Substitutions in an antibody Fv against a Paracoccaceae fibronectin-binding protein

The target is a fibronectin-binding protein from Paracoccaceae, or possibly one domain of it: MDKFRRGMLVALAALPLVQGAQAQGVGLSGAYVAYGLNPDGSAYQGDVTIIHAGQSVAMTWRIGNDTYRGEGTLEGRVLSVNWGDGQPVIYVVMPNGALHGTWADGTALEKLVPD

The starting Fv, numbered sequentially along each chain: VH: QVQLVQSGAEVKKPGSSVKVSCKASGGTISNHLIGWVRQAPGQGLEWVGSVFAFFDVINYARKFQGRVTITADKSSNIAYMELTSLRFEDTAVYYCARAVLVPPGASPEQRKGLMEVWGQGTTVTVSS VL: QSALTQPPSASGSPGQSVTISCTGTYNNIGGGLTVSWYQQHAGKVPKLMIFENSNRPSGVPDRFSGSKSGNTASLTVSGLQAEDEADYYCSSRDSSSGAYVFGGGTKLTVL

Backbone model:
Amino acid sequence: MDKFRRGMLVALAALPLVQGAQAQGVGLSGAYVAYGLNPDGSAYQGDVTIIHAGQSVAMTWRIGNDTYRGEGTLEGRVLSVNWGDGQPVIYVVMPNGALHGTWADGTALEKLVPD
Amino acid sequence: QVQLVQSGAEVKKPGSSVKVSCKASGGTISNHLIGWVRQAPGQGLEWVGSVFAFFDVINYARKFQGRVTITADKSSNIAYMELTSLRFEDTAVYYCARAVLVPPGASPEQRKGLMEVWGQGTTVTVSS
Amino acid sequence: QSALTQPPSASGSPGQSVTISCTGTYNNIGGGLTVSWYQQHAGKVPKLMIFENSNRPSGVPDRFSGSKSGNTASLTVSGLQAEDEADYYCSSRDSSSGAYVFGGGTKLTVL
């Protein structure tokens, strides 16, 4: 590499504007309202915050007096989040920005609606 | 806060059908679990079924399967219960109710389909 | 018949305690599923009094208490008052039907 290209690479090291495929894809960061069905058919509601950077997703659920935290990855429209249980929560990202998901090995349901 | 208002009393003949409505105000019906419970004169409460419209999940008591249809109209904020092939023993007050919320991670003993907000009831009388 | 069995009536004088029983099966109360209790005054809608066997919703006096042992749940009304005269129903989830089941009700009379 010549000196000009090396100089450009050093200057471009401050380019957080590099358009990663994940940064230009689906933007999930924000606040959501969670609506859910437990495995036994009882209903719950809560608040969810998503932080999405590249393929990485961090989630916080606040439901009743409980707080849950999870980390996962987005591949295409499918979000898989590990939250400390043996089974992840899996969401499909819907065209309207909602997330439709399941947990507890498919026996429970959850929808996240942008707030 | 949230109120459930039901349709008025009905007198029906045996073999006919009835459709009871349940309209929510001060809240959204489709994002809650809505149950239907009836009470025959001088008798106890009897669960008929439930709907959670956000999930398209509907459950019926086995006794009513084949004769009951429970629906919810998200746009009008109304739930419906329709009972067909009416019999004299279907004479009852029919209630809609919204279930309480149960956080996940609770033990099965703590989960509930408990009814916290009740409609005023709809009297259905089946007589010839 | 109701899946949960209650006595059809109970009575007490003001200030006394009355206990109403609710007996189920292995498919509900005996299987570890929790019990709720509803109060219904004549011509009124039911009101939730107890959930998760012994918890009171906000606004329910602490003289209403619930317990469970084996197949049987109990509602105890202490310091009985005239306004406690009502029908009382127990309820539980039932695994055999996949539904909520109610007891037949107990008419509580205040003498």
């Amino acid at each position: 590499m010549d000196k000009f290209r090396r100089g450009m690479l050093v200057a471009l090291a401050a380019l957080p504007l590099v358009q990663g495929a994940q940064a230009q894809g689906v933007g999930l960061s924000g606040a959501y309202v969670a609506y859910g069905l437990n495995p036994d058919g009882s209903a719950y509601q809560g608040d969810v915050t998503i932080i999405h950077a590249g393929q990485s997703v961090a989630m916080t659920w606040r439901i009743g007096n409980d707080t849950y935290r999870g980390e996962g990855t987005l591949e295409g429209r499918v979000l898989s989040v590990n939250w400390g249980d043996g089974q992840p929560v899996i969401y499909v990202v819907m065209p309207n920005g909602a997330l439709h998901g399941t947990w507890a090995d498919g026996t429970a349901l959850e929808k996240l609606v942008p707030d | 806060q949230v109120q459930l208002v039901q349709s008025g009393a009905e007198v029906k003949k045996p073999g006919s059908s009835v459709k009871v409505s349940c309209k929510a105000s001060g809240g959204t019906i489709s994002n809650h679990l809505i149950g239907w419970v009836r009470q025959a004169p001088g008798q106890g409460l009897e669960w008929v079924g439930s709907v959670f419209a956000f999930f398209d999940v509907i459950n019926y008591a086995r006794k009513f399967q084949g004769r009951v249809t429970i629906t919810a109209d998200k746009s009008s904020n109304i739930a419906y219960m329709e009972l067909t092939s009416l019999r004299f023993e279907d004479t009852a007050v029919y209630y809609c109710a919204r279930a309480v919320l149960v956080p996940p991670g609770a033990s099965p003993e703590q989960r509930k389909g408990l009814m916290e907000v009740w409609g005023q009831g709809t009297t259905v009388t089946v007589s010839s | 018949q109701s899946a949960l069995t209650q006595p059809p009536s109970a009575s007490g004088s003001p200030g006394q305690s009355v206990t109403i029983s609710c007996t189920g099966t292995y498919n509900n109360i005996g299987g570890g599923l929790t019990v709720s209790w509803y109060q219904q005054h004549a011509g009124k809608v039911p009101k939730l009094m107890i959930f998760e066997n012994s918890n009171r919703p906000s606004g329910v006096p602490d003289r209403f208490s619930g317990s469970k042992s084996g197949n049987t749940a109990s509602l105890t009304v202490s310091g009985l008052q005239a306004e406690d005269e009502a029908d009382y129903y127990c309820s539980s989830r039932d695994s055999s039907s996949g539904a909520y089941v109610f007891g037949g009700g107990t008419k509580l009379t205040v003498l």

All structures and outcomes here come from computational prediction, and none has been measured.

1. Heavy-chain F55L, in CDR-H2, is a predicted setback. Phe55 lies across two strand segments of the target, touching Tyr35, Gly36 and Leu37 on one and Leu109, Glu110 and Lys111 on the other. Leucine reaches only Gly36, Leu37 and Lys111, and a few neighboring contacts rearrange. A flat ring probably covers this surface better, since glycine leaves the backbone exposed. The parent sequence keeps Phe55.

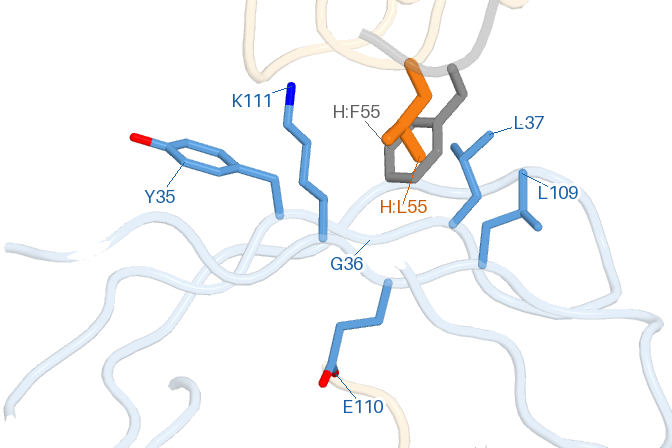
Heavy-chain F55L beside target Tyr35 to Leu37 and Leu109 to Lys111, with the old side chain gray, the new one orange and the target's residues blue. Each close-up shows one of several predicted models, with close polar atoms joined by dashes; the description keeps to bonds found in a majority of the models.

2. According to the prediction, the heavy-chain P104V variant binds far worse than the parent sequence. Pro104, in CDR-H3, nestles among target Tyr44, Ile63, Tyr68 and Trp103, and its backbone hydrogen-bonds to Tyr68. With valine, the Fv cannot be placed reliably. Both residues are small and nonpolar, so the difference may lie in proline's ring, which restrains the loop and stacks well against aromatics.

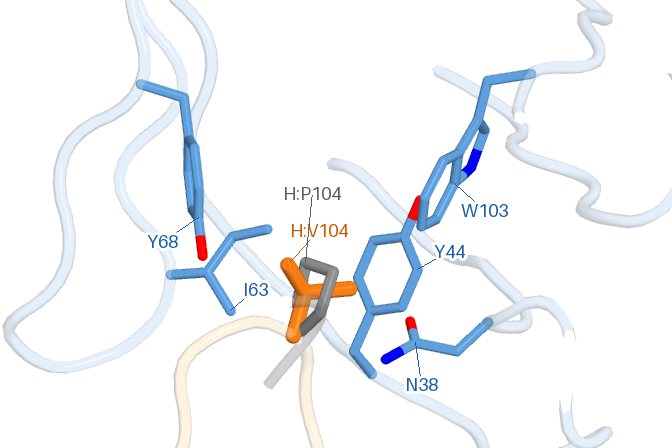
Heavy-chain P104V with target Tyr44, Ile63, Tyr68 and Trp103.

3. Following heavy-chain F55W, the modelled complex is much less stable. No dependable binding mode emerges to replace the one in which Phe55 spans the two strands. Aromatic character alone is evidently insufficient: leucine covers less of the site, and the indole is probably too large for it.

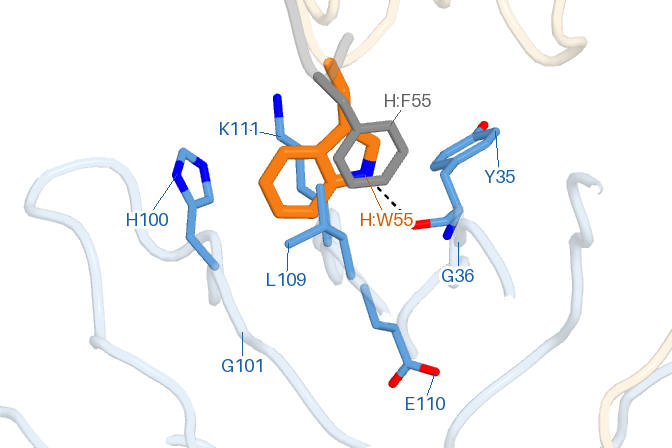
Heavy-chain F55W with target Tyr35, Gly36 and Leu109 to Lys111.

4. The expected effect of heavy-chain L101W/V102Y/K112S on affinity is strongly detrimental. In the parent sequence, Leu101 rests on target Ala43, Tyr44 and Gln45. Val102 lies against Ser42 and makes backbone hydrogen bonds to Asn38 and Ala43, while Lys112 only grazes Ser42. The variant's placement is uncertain. Two large aromatics could crowd this close backbone pairing, but the three substitutions cannot be judged separately.

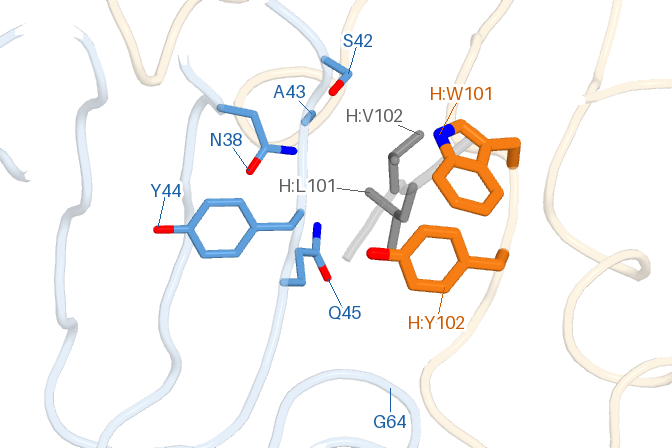
Heavy-chain L101W and V102Y laid onto the parent's pose, near target Asn38 and Ser42 to Gln45.

5. Compared with the parent sequence, the heavy-chain F54I variant ranks higher for predicted binding. Phe54, in CDR-H2, leans on target Tyr35 and hydrogen-bonds through its backbone to Lys111. Isoleucine preserves both interactions and, in this model, also packs against Lys111. The compact, branched side chain may fit better between the tyrosine ring and the lysine's aliphatic stem. This variant becomes the parent sequence.

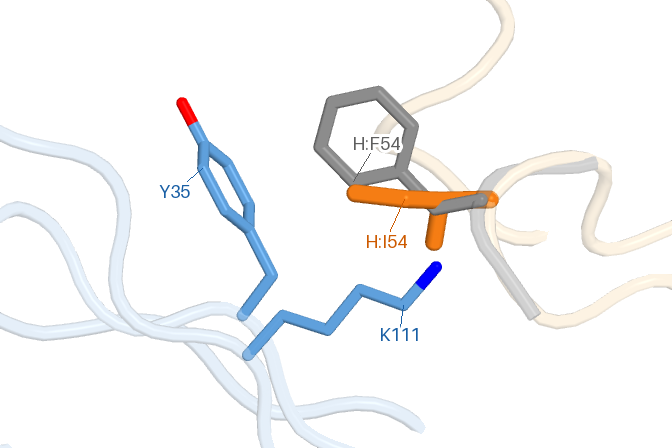
Heavy-chain F54I with target Tyr35 and Lys111.

6. Heavy-chain V100G amounts to a large predicted setback. Val100 only brushes target Ala43, yet the glycine variant has no trustworthy docked structure. So slight a contact does not explain the loss. Valine may instead support CDR-H3 just ahead of its binding residues, where glycine would loosen the backbone.

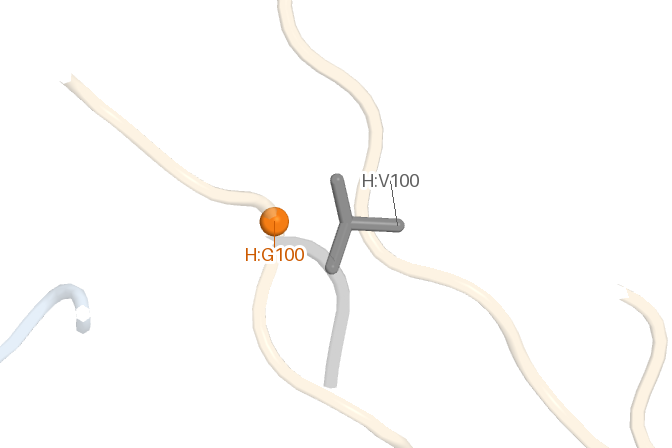
Heavy-chain V100G, with no target residue near enough to draw.

7. The heavy-chain L33F/F52V/I54L variant is predicted to bind much more weakly than the parent sequence. Leu33, in CDR-H1, contacts target Ala43, Phe52 covers Leu37 and Ala43, and Ile54 meets Tyr35 and Lys111. The variant does not settle convincingly on the target. All three positions remain hydrophobic, which suggests that shape matters on this patch, although no single substitution can be blamed.

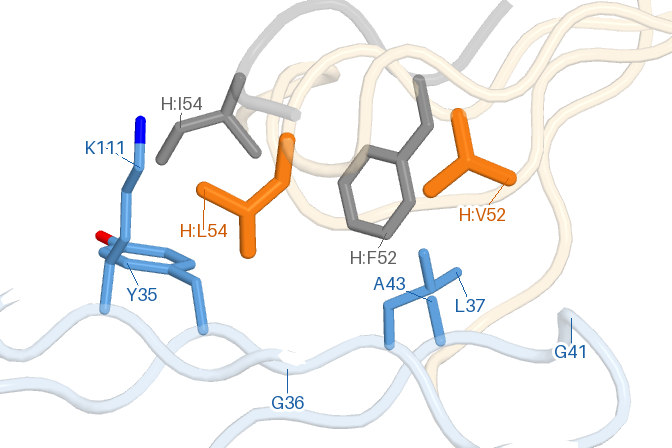
Heavy-chain I54L and F52V laid onto the parent's pose, near target Tyr35, Leu37, Ala43 and Lys111.

8. With heavy-chain P103L, the computed complex is far less stable. Pro103 makes only glancing contact with target Asn38, Tyr44, Ile63 and Asp66, and leucine leaves the binding mode unresolved. Consecutive prolines probably stiffen the loop and position Pro104 among its aromatic partners, and leucine may also lack room.

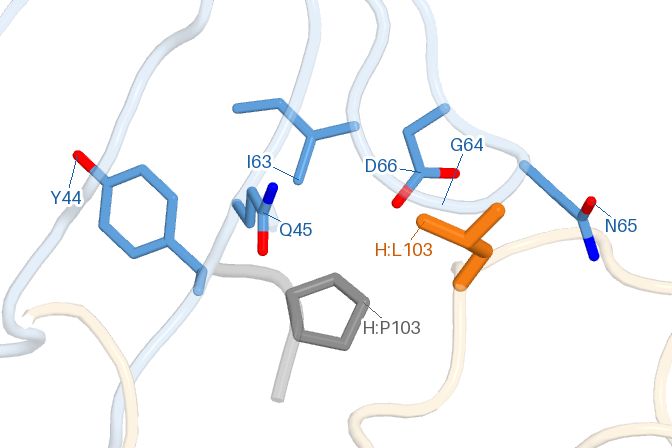
Heavy-chain P103L laid onto the parent's pose, near target Tyr44, Gln45 and Ile63 to Asp66.

9. For heavy-chain G105F/Q110E with light-chain N28D, the expected effect on affinity is beneficial. None of the original residues touches the target consistently. Phe105 now packs against target Tyr68, Trp83, Asp85 and Trp103, extending the aromatic cluster around Pro104, and Glu110 forms a salt bridge with target Lys3. Light-chain Asp28 makes no stable contact, and heavy-chain Lys112 loses one with target Asp40. The new ring and ion pair are both plausible contributors, but neither is tested alone. All three substitutions enter the parent sequence.

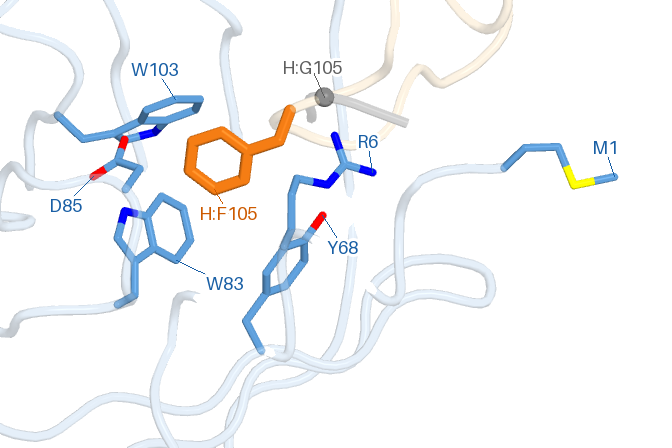
Heavy-chain G105F with target Tyr68, Trp83, Asp85 and Trp103.

10. Set against the updated parent sequence, heavy-chain V100G ranks far lower for predicted binding. Valine again has just a marginal contact with target Ala43, and glycine again leaves the Fv without a reliable placement. The added CDR-H3 contacts apparently cannot make up for whatever support valine provides.

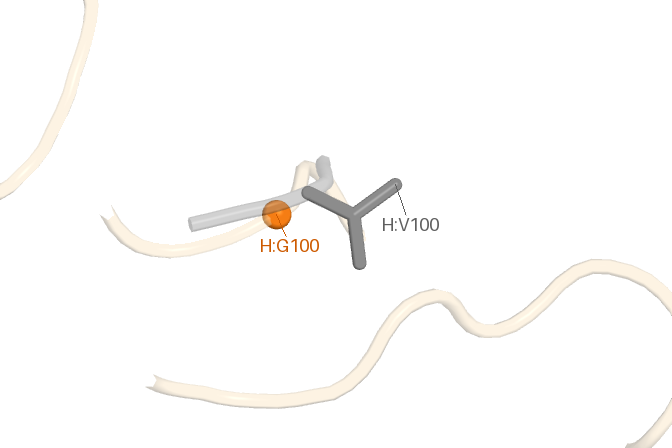
Heavy-chain V100G in the updated parent, with no target residue within drawing range.

11. Heavy-chain A99R/V100G with light-chain S97T is a predicted setback. Heavy-chain 99 and light-chain 97 have no regular target contact before or after, and Gly100 still skims target Ala43. A complex is modelled, but heavy-chain Val57 loses target Leu37, Leu101 loses Gln45, and light-chain Arg93 loses its hydrogen bond to the Asp40 backbone. Heavy-chain Glu110 approaches target Asp66, and light-chain Glu52 approaches Asp40. These like-charge pairings and lost contacts probably outweigh a new hydrogen bond from heavy-chain Asn31 to target Gln45.

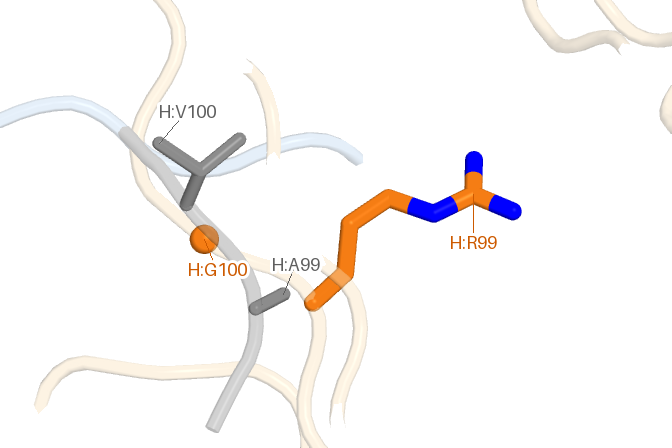
Heavy-chain A99R and V100G, with no target residue close enough to show.

12. The prediction has heavy-chain A99R/V100G with light-chain S96T binding worse than the parent sequence. Arg99 now just reaches target Ser42, Gly100 remains at the edge of Ala43, and light-chain 96 makes no steady contact as either residue. The other gains, losses and acidic pairings repeat those of the previous variant, which points to the shared heavy-chain pair as the likely cause.

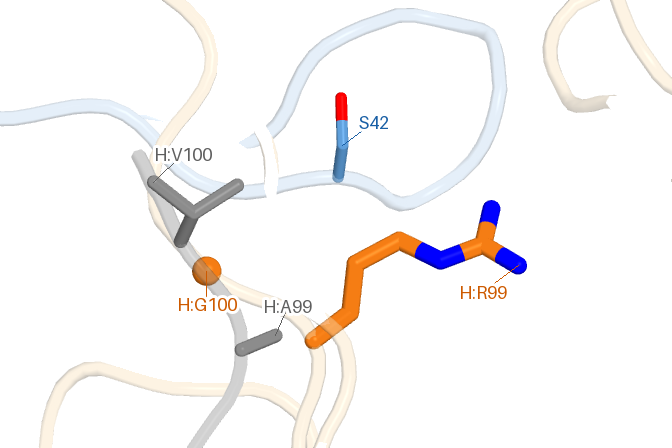
Heavy-chain A99R and V100G near target Ser42.

13. After heavy-chain I54F with light-chain N53D/R93Y, the complex is predicted to be much less stable. Phe54 keeps the backbone hydrogen bond and touches target Tyr35, Lys111 and Val113, whereas Ile54 packs only on Tyr35 in the current parent. Light-chain Tyr93 lies against target Asp40 and Gly41 but gives up arginine's hydrogen bond, and light-chain 53 stays out of contact. Heavy-chain Glu110 again nears target Asp66. Packing increases here and at nearby residues, so the loss may reflect removing a positive charge and adding a negative one against an acidic surface. Reversing F54I may also contribute.

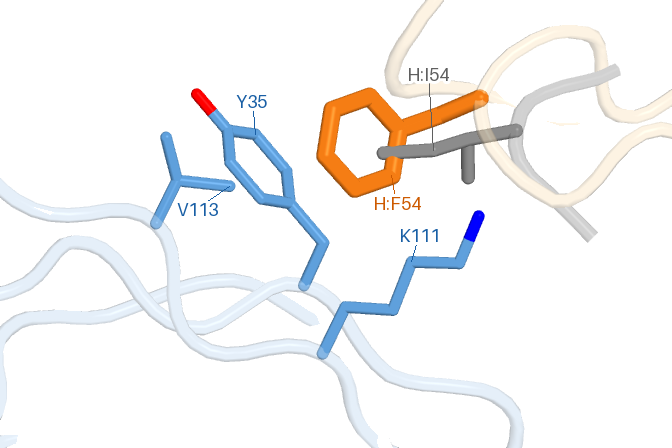
Heavy-chain I54F with target Tyr35, Lys111 and Val113.

14. Heavy-chain A99R/V100G/R111K is expected to be detrimental to affinity. Positions 99 and 111 have no consistent target contact in either form, and position 100 still barely meets target Ala43. The contacts from heavy-chain Val57 and light-chain Arg93 disappear again, and both acidic pairings return. Leu101 holds on to target Gln45 this time, which is not enough to match the parent sequence.

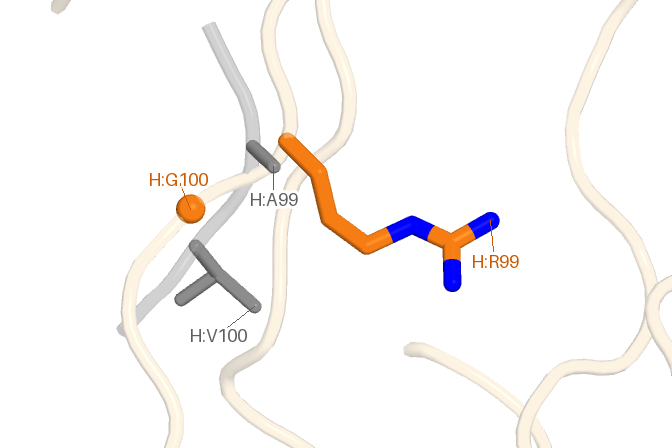
Heavy-chain A99R and V100G, with no target residue in range to draw.

15. Measured in the model against the parent sequence, heavy-chain A99R alone ranks far lower for predicted binding. Ala99 has no steady target contact, yet arginine leaves no credible docked arrangement, so the cause is presumably within the antibody. Arg99 and Gly100 each do worse alone than in the variants containing both. Glycine may give the long side chain room, at the cost of a shifted interface.

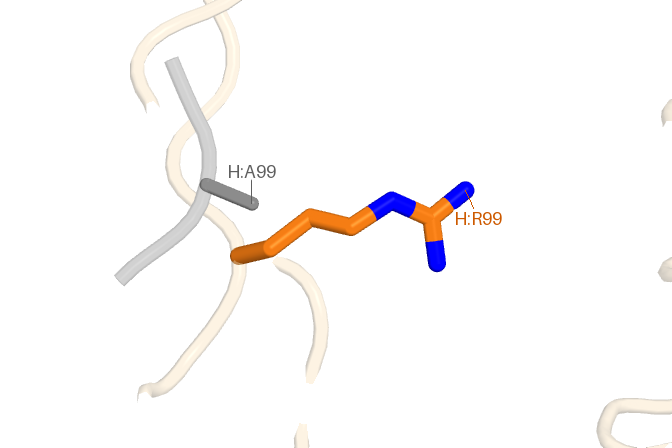
Heavy-chain A99R, with no target residue nearby to draw.

The best design is variant 9, carrying heavy-chain F54I/G105F/Q110E and light-chain N28D. It is predicted to bind far better than the starting Fv, with moderate confidence in the modelled interface.

Its sequence is: VH: QVQLVQSGAEVKKPGSSVKVSCKASGGTISNHLIGWVRQAPGQGLEWVGSVFAIFDVINYARKFQGRVTITADKSSNIAYMELTSLRFEDTAVYYCARAVLVPPFASPEERKGLMEVWGQGTTVTVSS VL: QSALTQPPSASGSPGQSVTISCTGTYNDIGGGLTVSWYQQHAGKVPKLMIFENSNRPSGVPDRFSGSKSGNTASLTVSGLQAEDEADYYCSSRDSSSGAYVFGGGTKLTVL

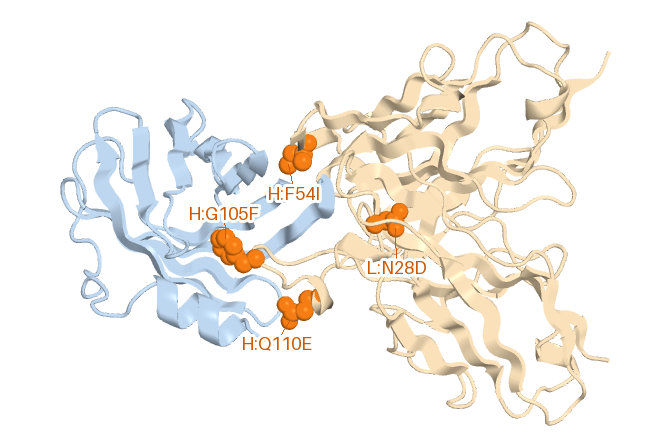
The whole final complex, with the target pale blue, the binder pale orange and the side chains that differ from the start as orange spheres.

Against this target, the predictions favor closely fitted nonpolar side chains at two sites. On the strands bearing Tyr35, Leu37 and Lys111, they prefer phenylalanine at heavy-chain 55 and isoleucine at 54, flanked by Phe52 and Val57. At the aromatic cluster of Tyr44, Tyr68, Trp83 and Trp103, they favor heavy-chain Pro104, probably helped by Phe105. Between the sites, heavy-chain Leu101 and Val102 follow target Ser42 to Gln45, with Val102 supplying backbone hydrogen bonds. At the edges, the best design pairs heavy-chain Glu110 with target Lys3, and light-chain Arg93 with the Asp40 backbone.

The predictions argue against leucine or tryptophan at heavy-chain 55 and, less directly, against bulky aromatics at 101 and 102 or acidic groups near target Asp40 and Asp66. They also favor preserving heavy-chain Ala99, Val100 and Pro103, which scarcely touch the target but appear to hold CDR-H3 in shape.